Biochemist: A loop glutamate, wedged between an isoleucine and a proline, marks our site on an archaeal Fur family peroxide stress response regulator. The target reads: MISSENLESSIINTFRNSGYRATPQRIAISKYVLSSRQHPTAQRAYLEVKKEHPTVSLATIYTTIKILKDSGLILELNMPRGQTRFDPNIEPHAHLLCLKCGSIRDWMDPIMPELIARVSDEANFTVIGSSLDLKGICERCEKRGESPAKGQSQASRAEASQ

The starting nanobody, numbered sequentially rather than by antibody convention, reads: EVQLVESGGGVVQPGRSLRLSCAASGFRLKHYGMHWVRQAPGKGLEWIGNIFHNGITFYNPSLKSLVTISRDDSTNTLYLQMNSLRAEDTAIYYCARGFYYIGSGIFYFDYWGKGTLVTVSS

This is the structural model for those sequences.
């Protein structure tokens, strides 16, 4: 439903309302991060944006992401290991984090905002933010744990990035 | 009990502006994503835009210059400002509570209002 054109105008407004110029590099970074379904890292964003903007610096990536985060357009995911990842899904939801392969899946359920509303009302507490990370083992990794040939999964350990 | 009641519809001349209201009860708007959706006669539902719980708004690209969504948390009321109305904007306008997950491309609506009719007469 939301197109890149609608997203671009929201990005430009966010930068201007925050006192920043909406430069072509900042717009490109923001469009990538906000449209991604892969919970990107800053390094991944850098590599993708550099394809169209060869002069972009990693510093520009980080400062742009910070503006998006401070403006409420993205969330920062707490990873047990590895680089920080970012999530353009700003509705309250859960993440299913596999401790074996590092996969992240969104779990979208109306119980999340319902719980937050109940807590806010019953505790007389103004909730500003929330996160729920459920750490476990995904179905694929559970099945691989049944395999006797652990060496056969080296692609998932060493080469899974490709 | 969750209820959404739209108001402010009626007959309006082309080129004029109109502000619709959606009074919410049974929940606080500040915790939920809210949407405006319309249905022209004989047509399907058309999403107008949303406001996330944190106040950020997104709009249908074909309408973005013509509409503004806002809310007043103190009165628990959602608003739709429409400008430069045309005959094709004649529709029943609904507010809806729902969730929109940009990165996943998934959303759904769990409560709808009754709608308010806007007629733009030529």
């Amino acid at each position: 439903m939301i197109s890149s054109e609608n997203l671009e105008s929201s990005i430009i407004n966010t930068f201007r309302n925050s006192g920043y110029r909406a430069t072509p590099q900042r717009i490109a970074i923001s469009k990538y991060v906000l449209s991604s379904r892969q919970h990107p890292t800053a390094q991944r964003a850098y590599l993708e944006v550099k394809k169209e903007h060869p002069t972009v610096s990693l510093a520009t990536i980080y400062t742009t992401i910070k503006i998006l985060k401070d403006s409420g357009l993205i969330l920062e995911l707490n990873m047990p290991r590895g680089q920080t990842r970012f999530d353009p899904n700003i509705e309250p939801h859960a993440h299913l984090l596999c401790l074996k392969c590092g996969s992240i899946r969104d779990w979208m359920d109306p119980i999340m905002p319902e719980l937050i509303a109940r807590v806010s009302d019953e505790a007389n507490f103004t909730v500003i933010g929330s996160s729920l990370d459920l750490k476990g083992i995904c179905e694929r990794c559970e099945k691989r744990g049944e395999s006797p040939a652990k060496g056969q999964s080296q692609a998932s350990r060493a080469e899974a990035s490709q | 009990e969750v209820q959404l009641v739209e108001s402010g519809g009626g007959v309006v001349q082309p080129g004029r502006s109109l502000r619709l209201s959606c009074a919410a009860s049974g929940f606080r708007l500040k915790h939920y994503g809210m949407h405006w959706v319309r249905q022209a006669p004989g047509k399907g539902l058309e999403w107008i835009g949303n406001i996330f719980h944190n106040g950020i708004t997104f709009y249908n690209p074909s309408l973005k210059s013509l509409v503004t969504i806002s809310r007043d948390d103190s009165t628990n009321t959602l608003y739709l400002q429409m400008n430069s109305l045309r005959a094709e904007d004649t529709a029943i306008y609904y507010c809806a509570r729902g969730f929109y997950y940009i990165g996943s491309g998934i959303f759904y609506f769990d409560y709808w209002g009754k709608g308010t009719l806007v007629t733009v007469s030529s």

Structural biologist: All structures and binding effects here are computed rather than measured, and may be mistaken. Each round mutates the template, the best binder so far.

Biochemist: Binder G33 grazes that glutamate, target E91, and binder S104 grazes target R37. Is G33M with S104Y an upgrade or a downgrade?

Structural biologist: A large predicted downgrade, with no reliable placement on the target. Either larger side chain might crowd the interface.

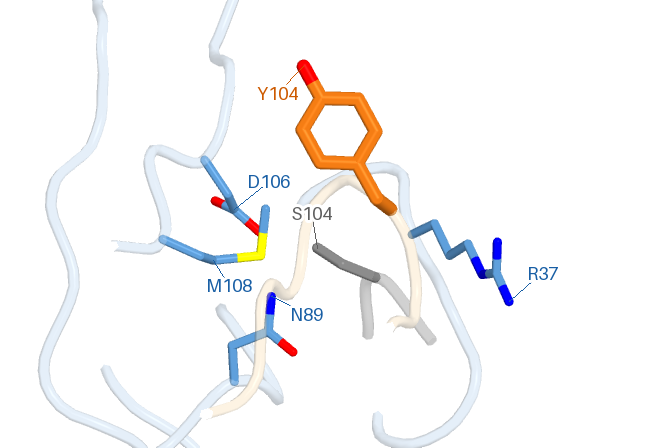
S104Y overlaid on the earlier pose near target R37, N89, D106 and M108, with the old side chain gray, the new orange and the target blue. Here and below, any dashes link polar atoms that lie close in one sampled model; the text goes by what most predictions agree on, which may be fewer bonds.

Biochemist: Evaluate S104Y paired with H31V, where the histidine rests on target A117.

Structural biologist: It probably matches the template, which stays. V31 touches target A117 and S120, while Y104 meets R37, N89 and M108 and hydrogen-bonds to D106, without evident benefit. Since Y104 is tolerated here, G33M looks responsible for the previous loss.

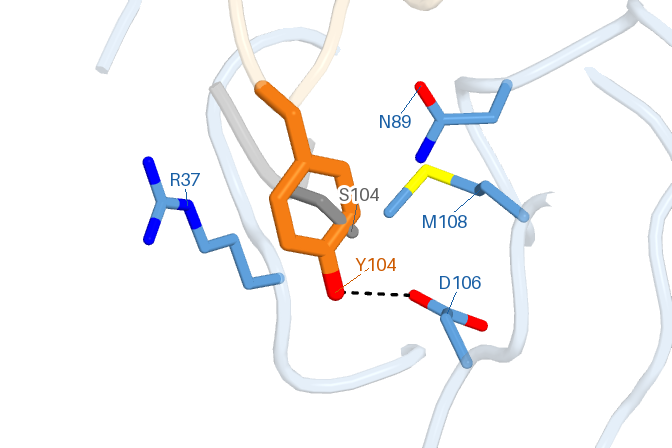
S104Y beside target R37, N89, D106 and M108.

Biochemist: F52 lies against target I90 and E91, and G103 skims target S36 and R37. Briefly: F52Y plus G103S, and binding?

Structural biologist: Essentially no predicted effect, so neither is kept. Y52 retains the same partners. S103 touches target S35 and R37 and hydrogen-bonds to N89 and the S36 backbone, perhaps only replacing bonds to water.

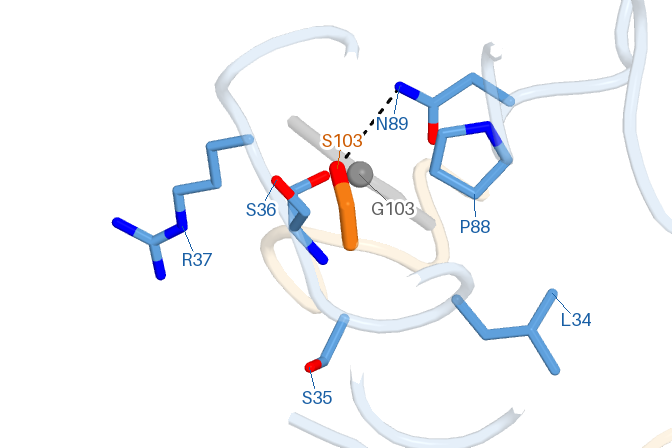
G103S with target S35, S36, R37 and N89.

Biochemist: Would F52Y with S104G, removing the side chain near target R37, mature affinity?

Structural biologist: No, predicted affinity erodes sharply, and no convincing complex emerges. F52Y is tolerated in the previous round, so I suspect that a second consecutive glycine makes CDR3 too flexible.

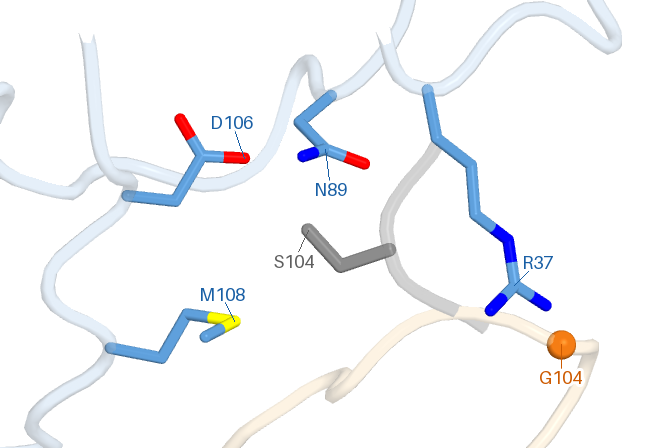
S104G superimposed on the earlier pose, near target R37, N89, D106 and M108.

Biochemist: R97 only brushes target E114, as S104 does R37. Is R97K with S104M a step up or down?

Structural biologist: Neither; a predicted sideways move, leaving the template unchanged. K97 preserves the charge and the faint contact. M104 reaches target M108, and its backbone hydrogen-bonds to R37. Again, extra contact from position 104 seems to buy little.

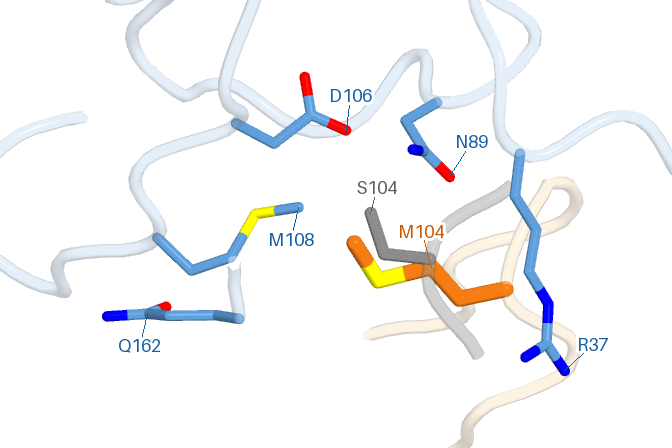
S104M among target R37, N89, D106 and M108.

Biochemist: Y100 leans on target I2, and its backbone hydrogen-bonds to E91, which binder F52 also touches. How does F52T with Y100N compare?

Structural biologist: It probably falls far below the template, and its placement is uncertain. Replacing two aromatic rings with small polar groups may strip away too much packing surface.

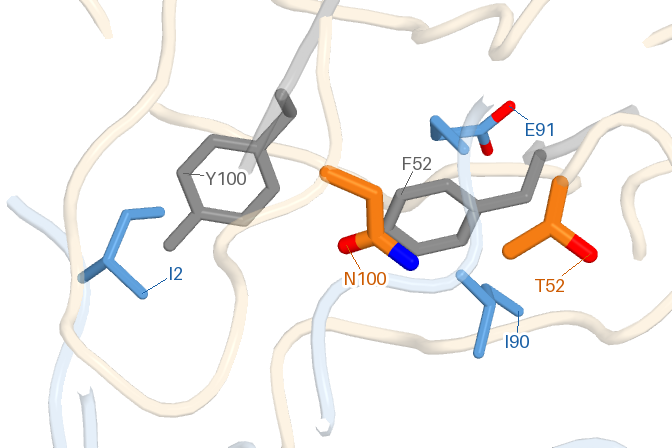
Y100N and F52T with target I2, I90 and E91.

Biochemist: Y32 sits on target P113, and G103 skims S36 and R37. What do Y32F and G103A do to binding?

Structural biologist: They improve it in the prediction, giving a new template. F32 contacts target P113 and E114, A103 meets target S35, and binder R97 forms a salt bridge with E114. Dropping the hydroxyl may let that pair settle, or alanine may steady CDR3; their contributions are not separated.

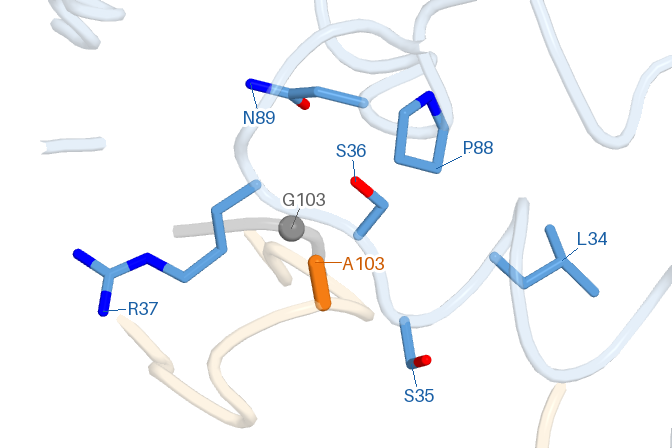
G103A beside target S35, S36 and R37.

Biochemist: Y100 holds target I2 and E91, while I102 hardly reaches target L7, L34 and P88. Are Y100F and I102L affinity-maturing?

Structural biologist: No, computed affinity stays about flat, and the template stands. F100 keeps both interactions, suggesting the hydroxyl is dispensable here. L102 settles against L7 and L34 without clear gain.

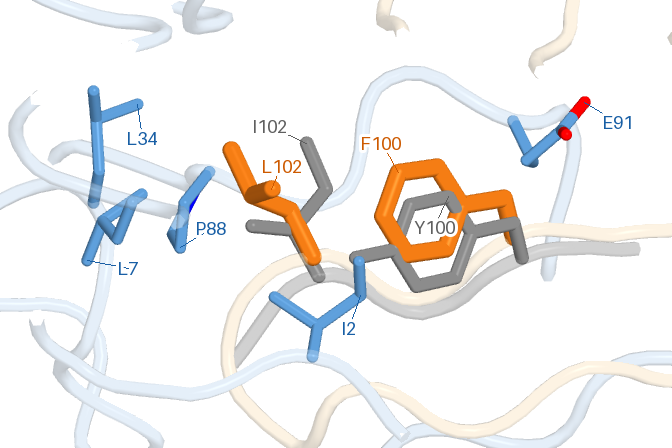
I102L and Y100F with target I2, L7, L34, P88 and E91.

Biochemist: R97N replaces the partner of target E114, and I102F enlarges the residue near target L7, L34 and P88. Upgrade or downgrade?

Structural biologist: A steep predicted downgrade, without a trustworthy bound structure. Asparagine cannot make the salt bridge, and phenylalanine may not fit; either could be responsible.

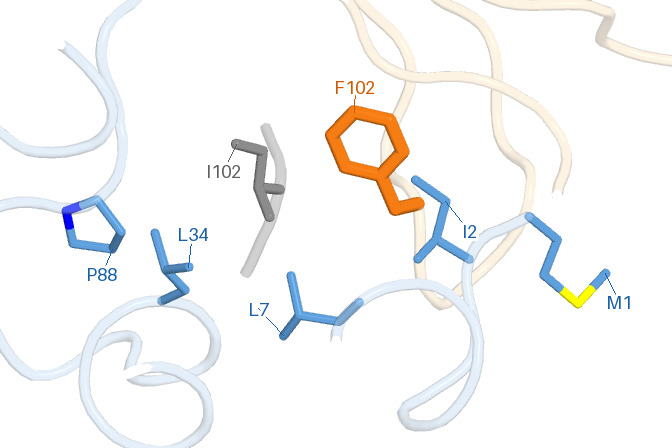
I102F laid onto the earlier pose, near target I2, L7, L34 and P88.

Biochemist: Evaluate Y100L with D110L. Y100 engages target I2 and E91; binder D110 touches target P110, close to the similarly charged E114.

Structural biologist: It probably underperforms the template badly. L100 keeps I2 but loses the backbone bond to E91, and L110 scarcely reaches P110. Binder F99 and Y108 lose target D109 and P110, respectively. Any relief of repulsion seems outweighed by a disturbed CDR3.

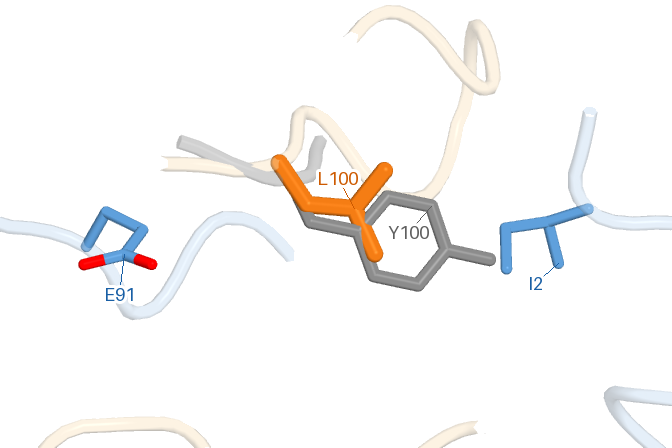
Y100L with target I2 and E91.

Biochemist: F99 spans target E91, M108, D109, P110 and P113, beside binder Y100 on I2 and E91. Briefly: F99W plus Y100K?

Structural biologist: They impair predicted binding. W99 loses E91 and P113, and K100 trades its partners for target M108. Although binder H53 gains a hydrogen bond to E91, the original aromatic pair apparently fits better.

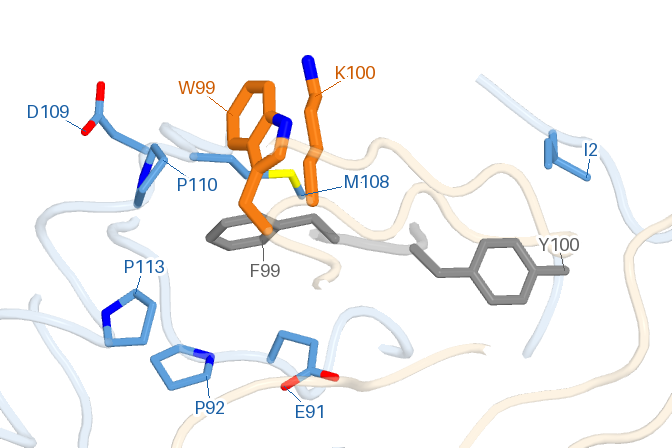
F99W and Y100K with target I2, E91, M108, P110 and P113.

Biochemist: H31 touches target A117, and F32 touches P113 and E114. Would H31Y with the reversion F32Y mature affinity?

Structural biologist: No, it erodes modelled affinity. Y31 spreads across target I116, A117 and S120, but Y32 loses E114 and binder Y100 leaves target I2. That fits a preference for phenylalanine at 32 without proving it.

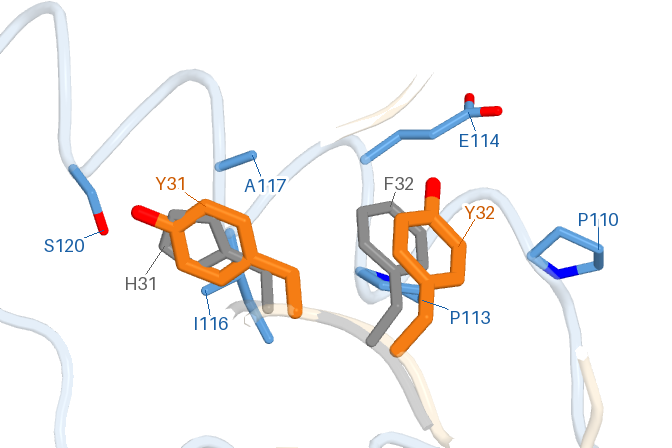
H31Y and F32Y with target P113, E114, I116, A117 and S120.

Biochemist: R28 forms a salt bridge with target D121, and binder D110 rests on target P110. Is R28Y with D110W a step up or down?

Structural biologist: A predicted step down. Y28 merely touches D121. W110 contacts target D109 and P110, but binder F99 loses P110, H53 loses P92, and Y100 loses its E91 bond. The bulky tryptophan may displace its neighbors.

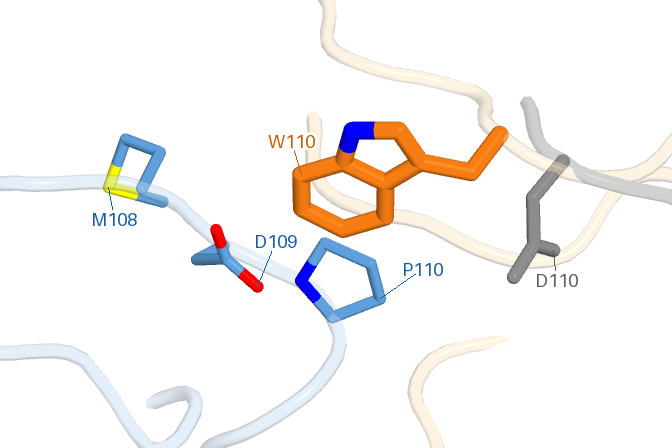
D110W beside target M108, D109 and P110.

Biochemist: I56 covers target G72 and L73, and A103 meets target S35. How does I56Y with A103Y compare?

Structural biologist: It probably underperforms the template. Y103 adds target R37 and P88, but Y56 loses G72, binder F58 loses L73, and binder R28's salt bridge breaks. One or both rings may be too large.

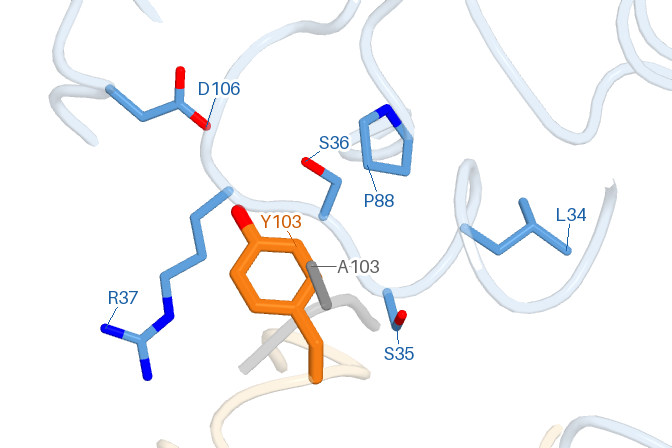
A103Y with target S35, R37 and P88.

Biochemist: R28 pairs with target D121, while Y101 lies on target N89 and M108. R28T plus Y101L, and binding?

Structural biologist: Predicted binding improves, and both enter the template. T28 hydrogen-bonds to D121, L101 keeps M108, and binder A103 gains target R37. Leucine may suit the nonpolar methionine while letting the loop settle, though neither mutation is isolated.

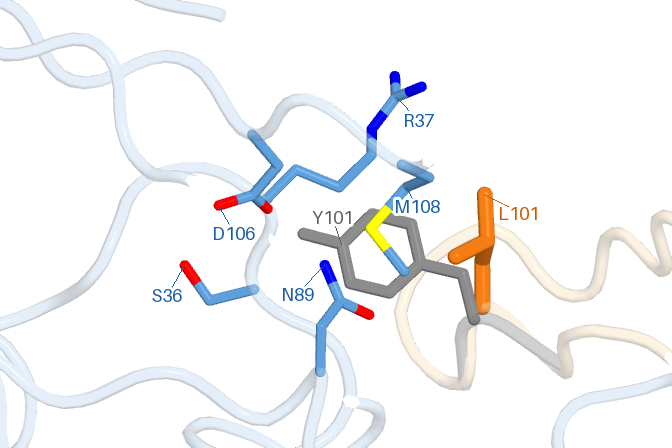
Y101L near target R37, N89 and M108.

Biochemist: F32 contacts target P113 and E114; Y100 now only grazes I2 and E91. Would F32H with Y100K count as maturation?

Structural biologist: No, expected affinity drops steeply, with no dependable binding arrangement. Both mutations reduce hydrophobic character, and Y100K appears in another losing pair, which casts suspicion on lysine without clearing histidine.

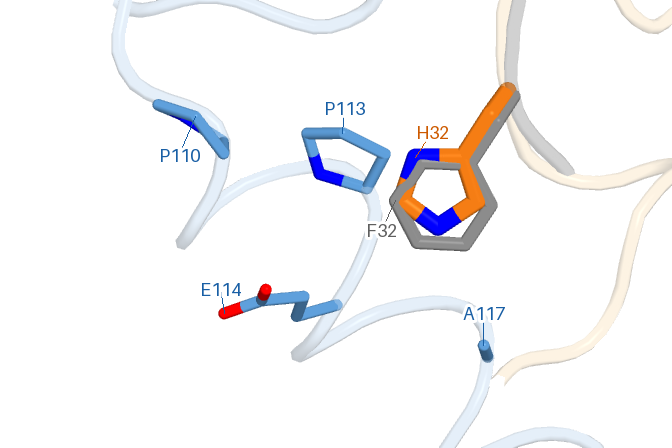
F32H overlaid on the earlier pose, near target P110, P113, E114 and A117.

Biochemist: I56 touches target G72 and L73, and F107 touches target I2. Is I56V with F107P an upgrade or a downgrade?

Structural biologist: A predicted upgrade, and both are kept. V56 retains only G72, and P107 makes no lasting target contact. Binder A103 loses target R37, but H53 hydrogen-bonds to the backbone of target I90, and I102 nestles against I90. Proline may shape CDR3 favorably, or valine may let CDR2 approach more closely.

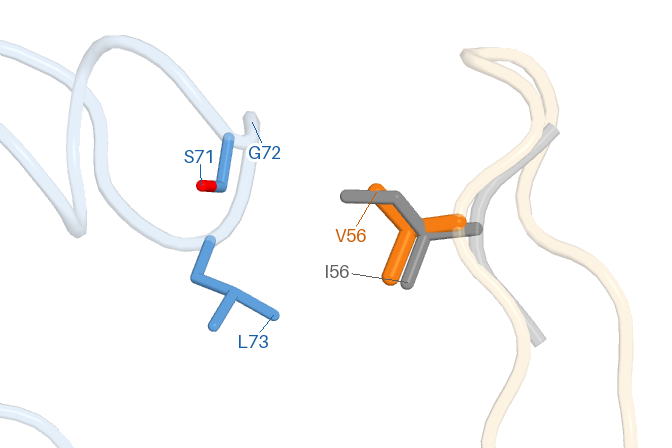
I56V beside target S71, G72 and L73.

Biochemist: Which design is best overall?

Structural biologist: The one carrying R28T, Y32F, I56V, Y101L, G103A and F107P, predicted to bind far better than the start: EVQLVESGGGVVQPGRSLRLSCAASGFTLKHFGMHWVRQAPGKGLEWIGNIFHNGVTFYNPSLKSLVTISRDDSTNTLYLQMNSLRAEDTAIYYCARGFYLIASGIPYFDYWGKGTLVTVSS

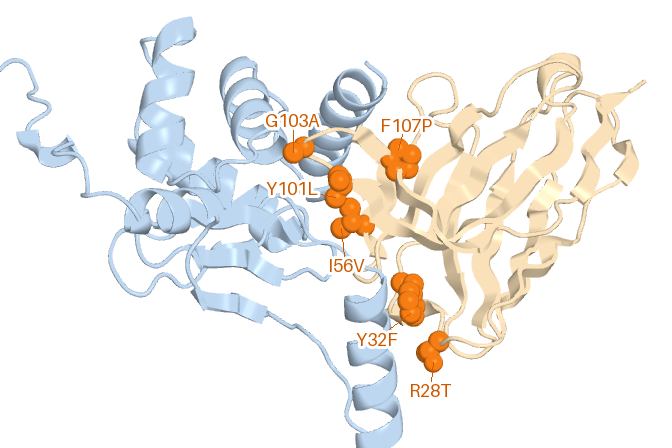
The final complex, with the target pale blue, the binder pale orange and the changed side chains as orange spheres.

Biochemist: So what does this target want from a binder?

Structural biologist: The predictions favor aromatics around target I90 to P92: binder F52, H53, F99, which also spans M108 to P110, and tyrosine or phenylalanine at 100, whose backbone bonds to E91. Binder F32 and a positive R97 suit target P113 and E114. Binder N54 bonds to the G72 backbone, while W47, F58, P61 and K64 line the target's N-terminal helix.

Around these, they favor modest side chains, each adopted as half of a pair: threonine at 28, valine at 56, leucine at 101, alanine at 103 and proline at 107. Again judging from pairs, they disfavor bulk at 33, glycine at 104, nonaromatic residues at 100, losing the charge at 97 and hydrophobic replacements for D110. Added contacts alone, as at 31 and 104, bring no predicted gain.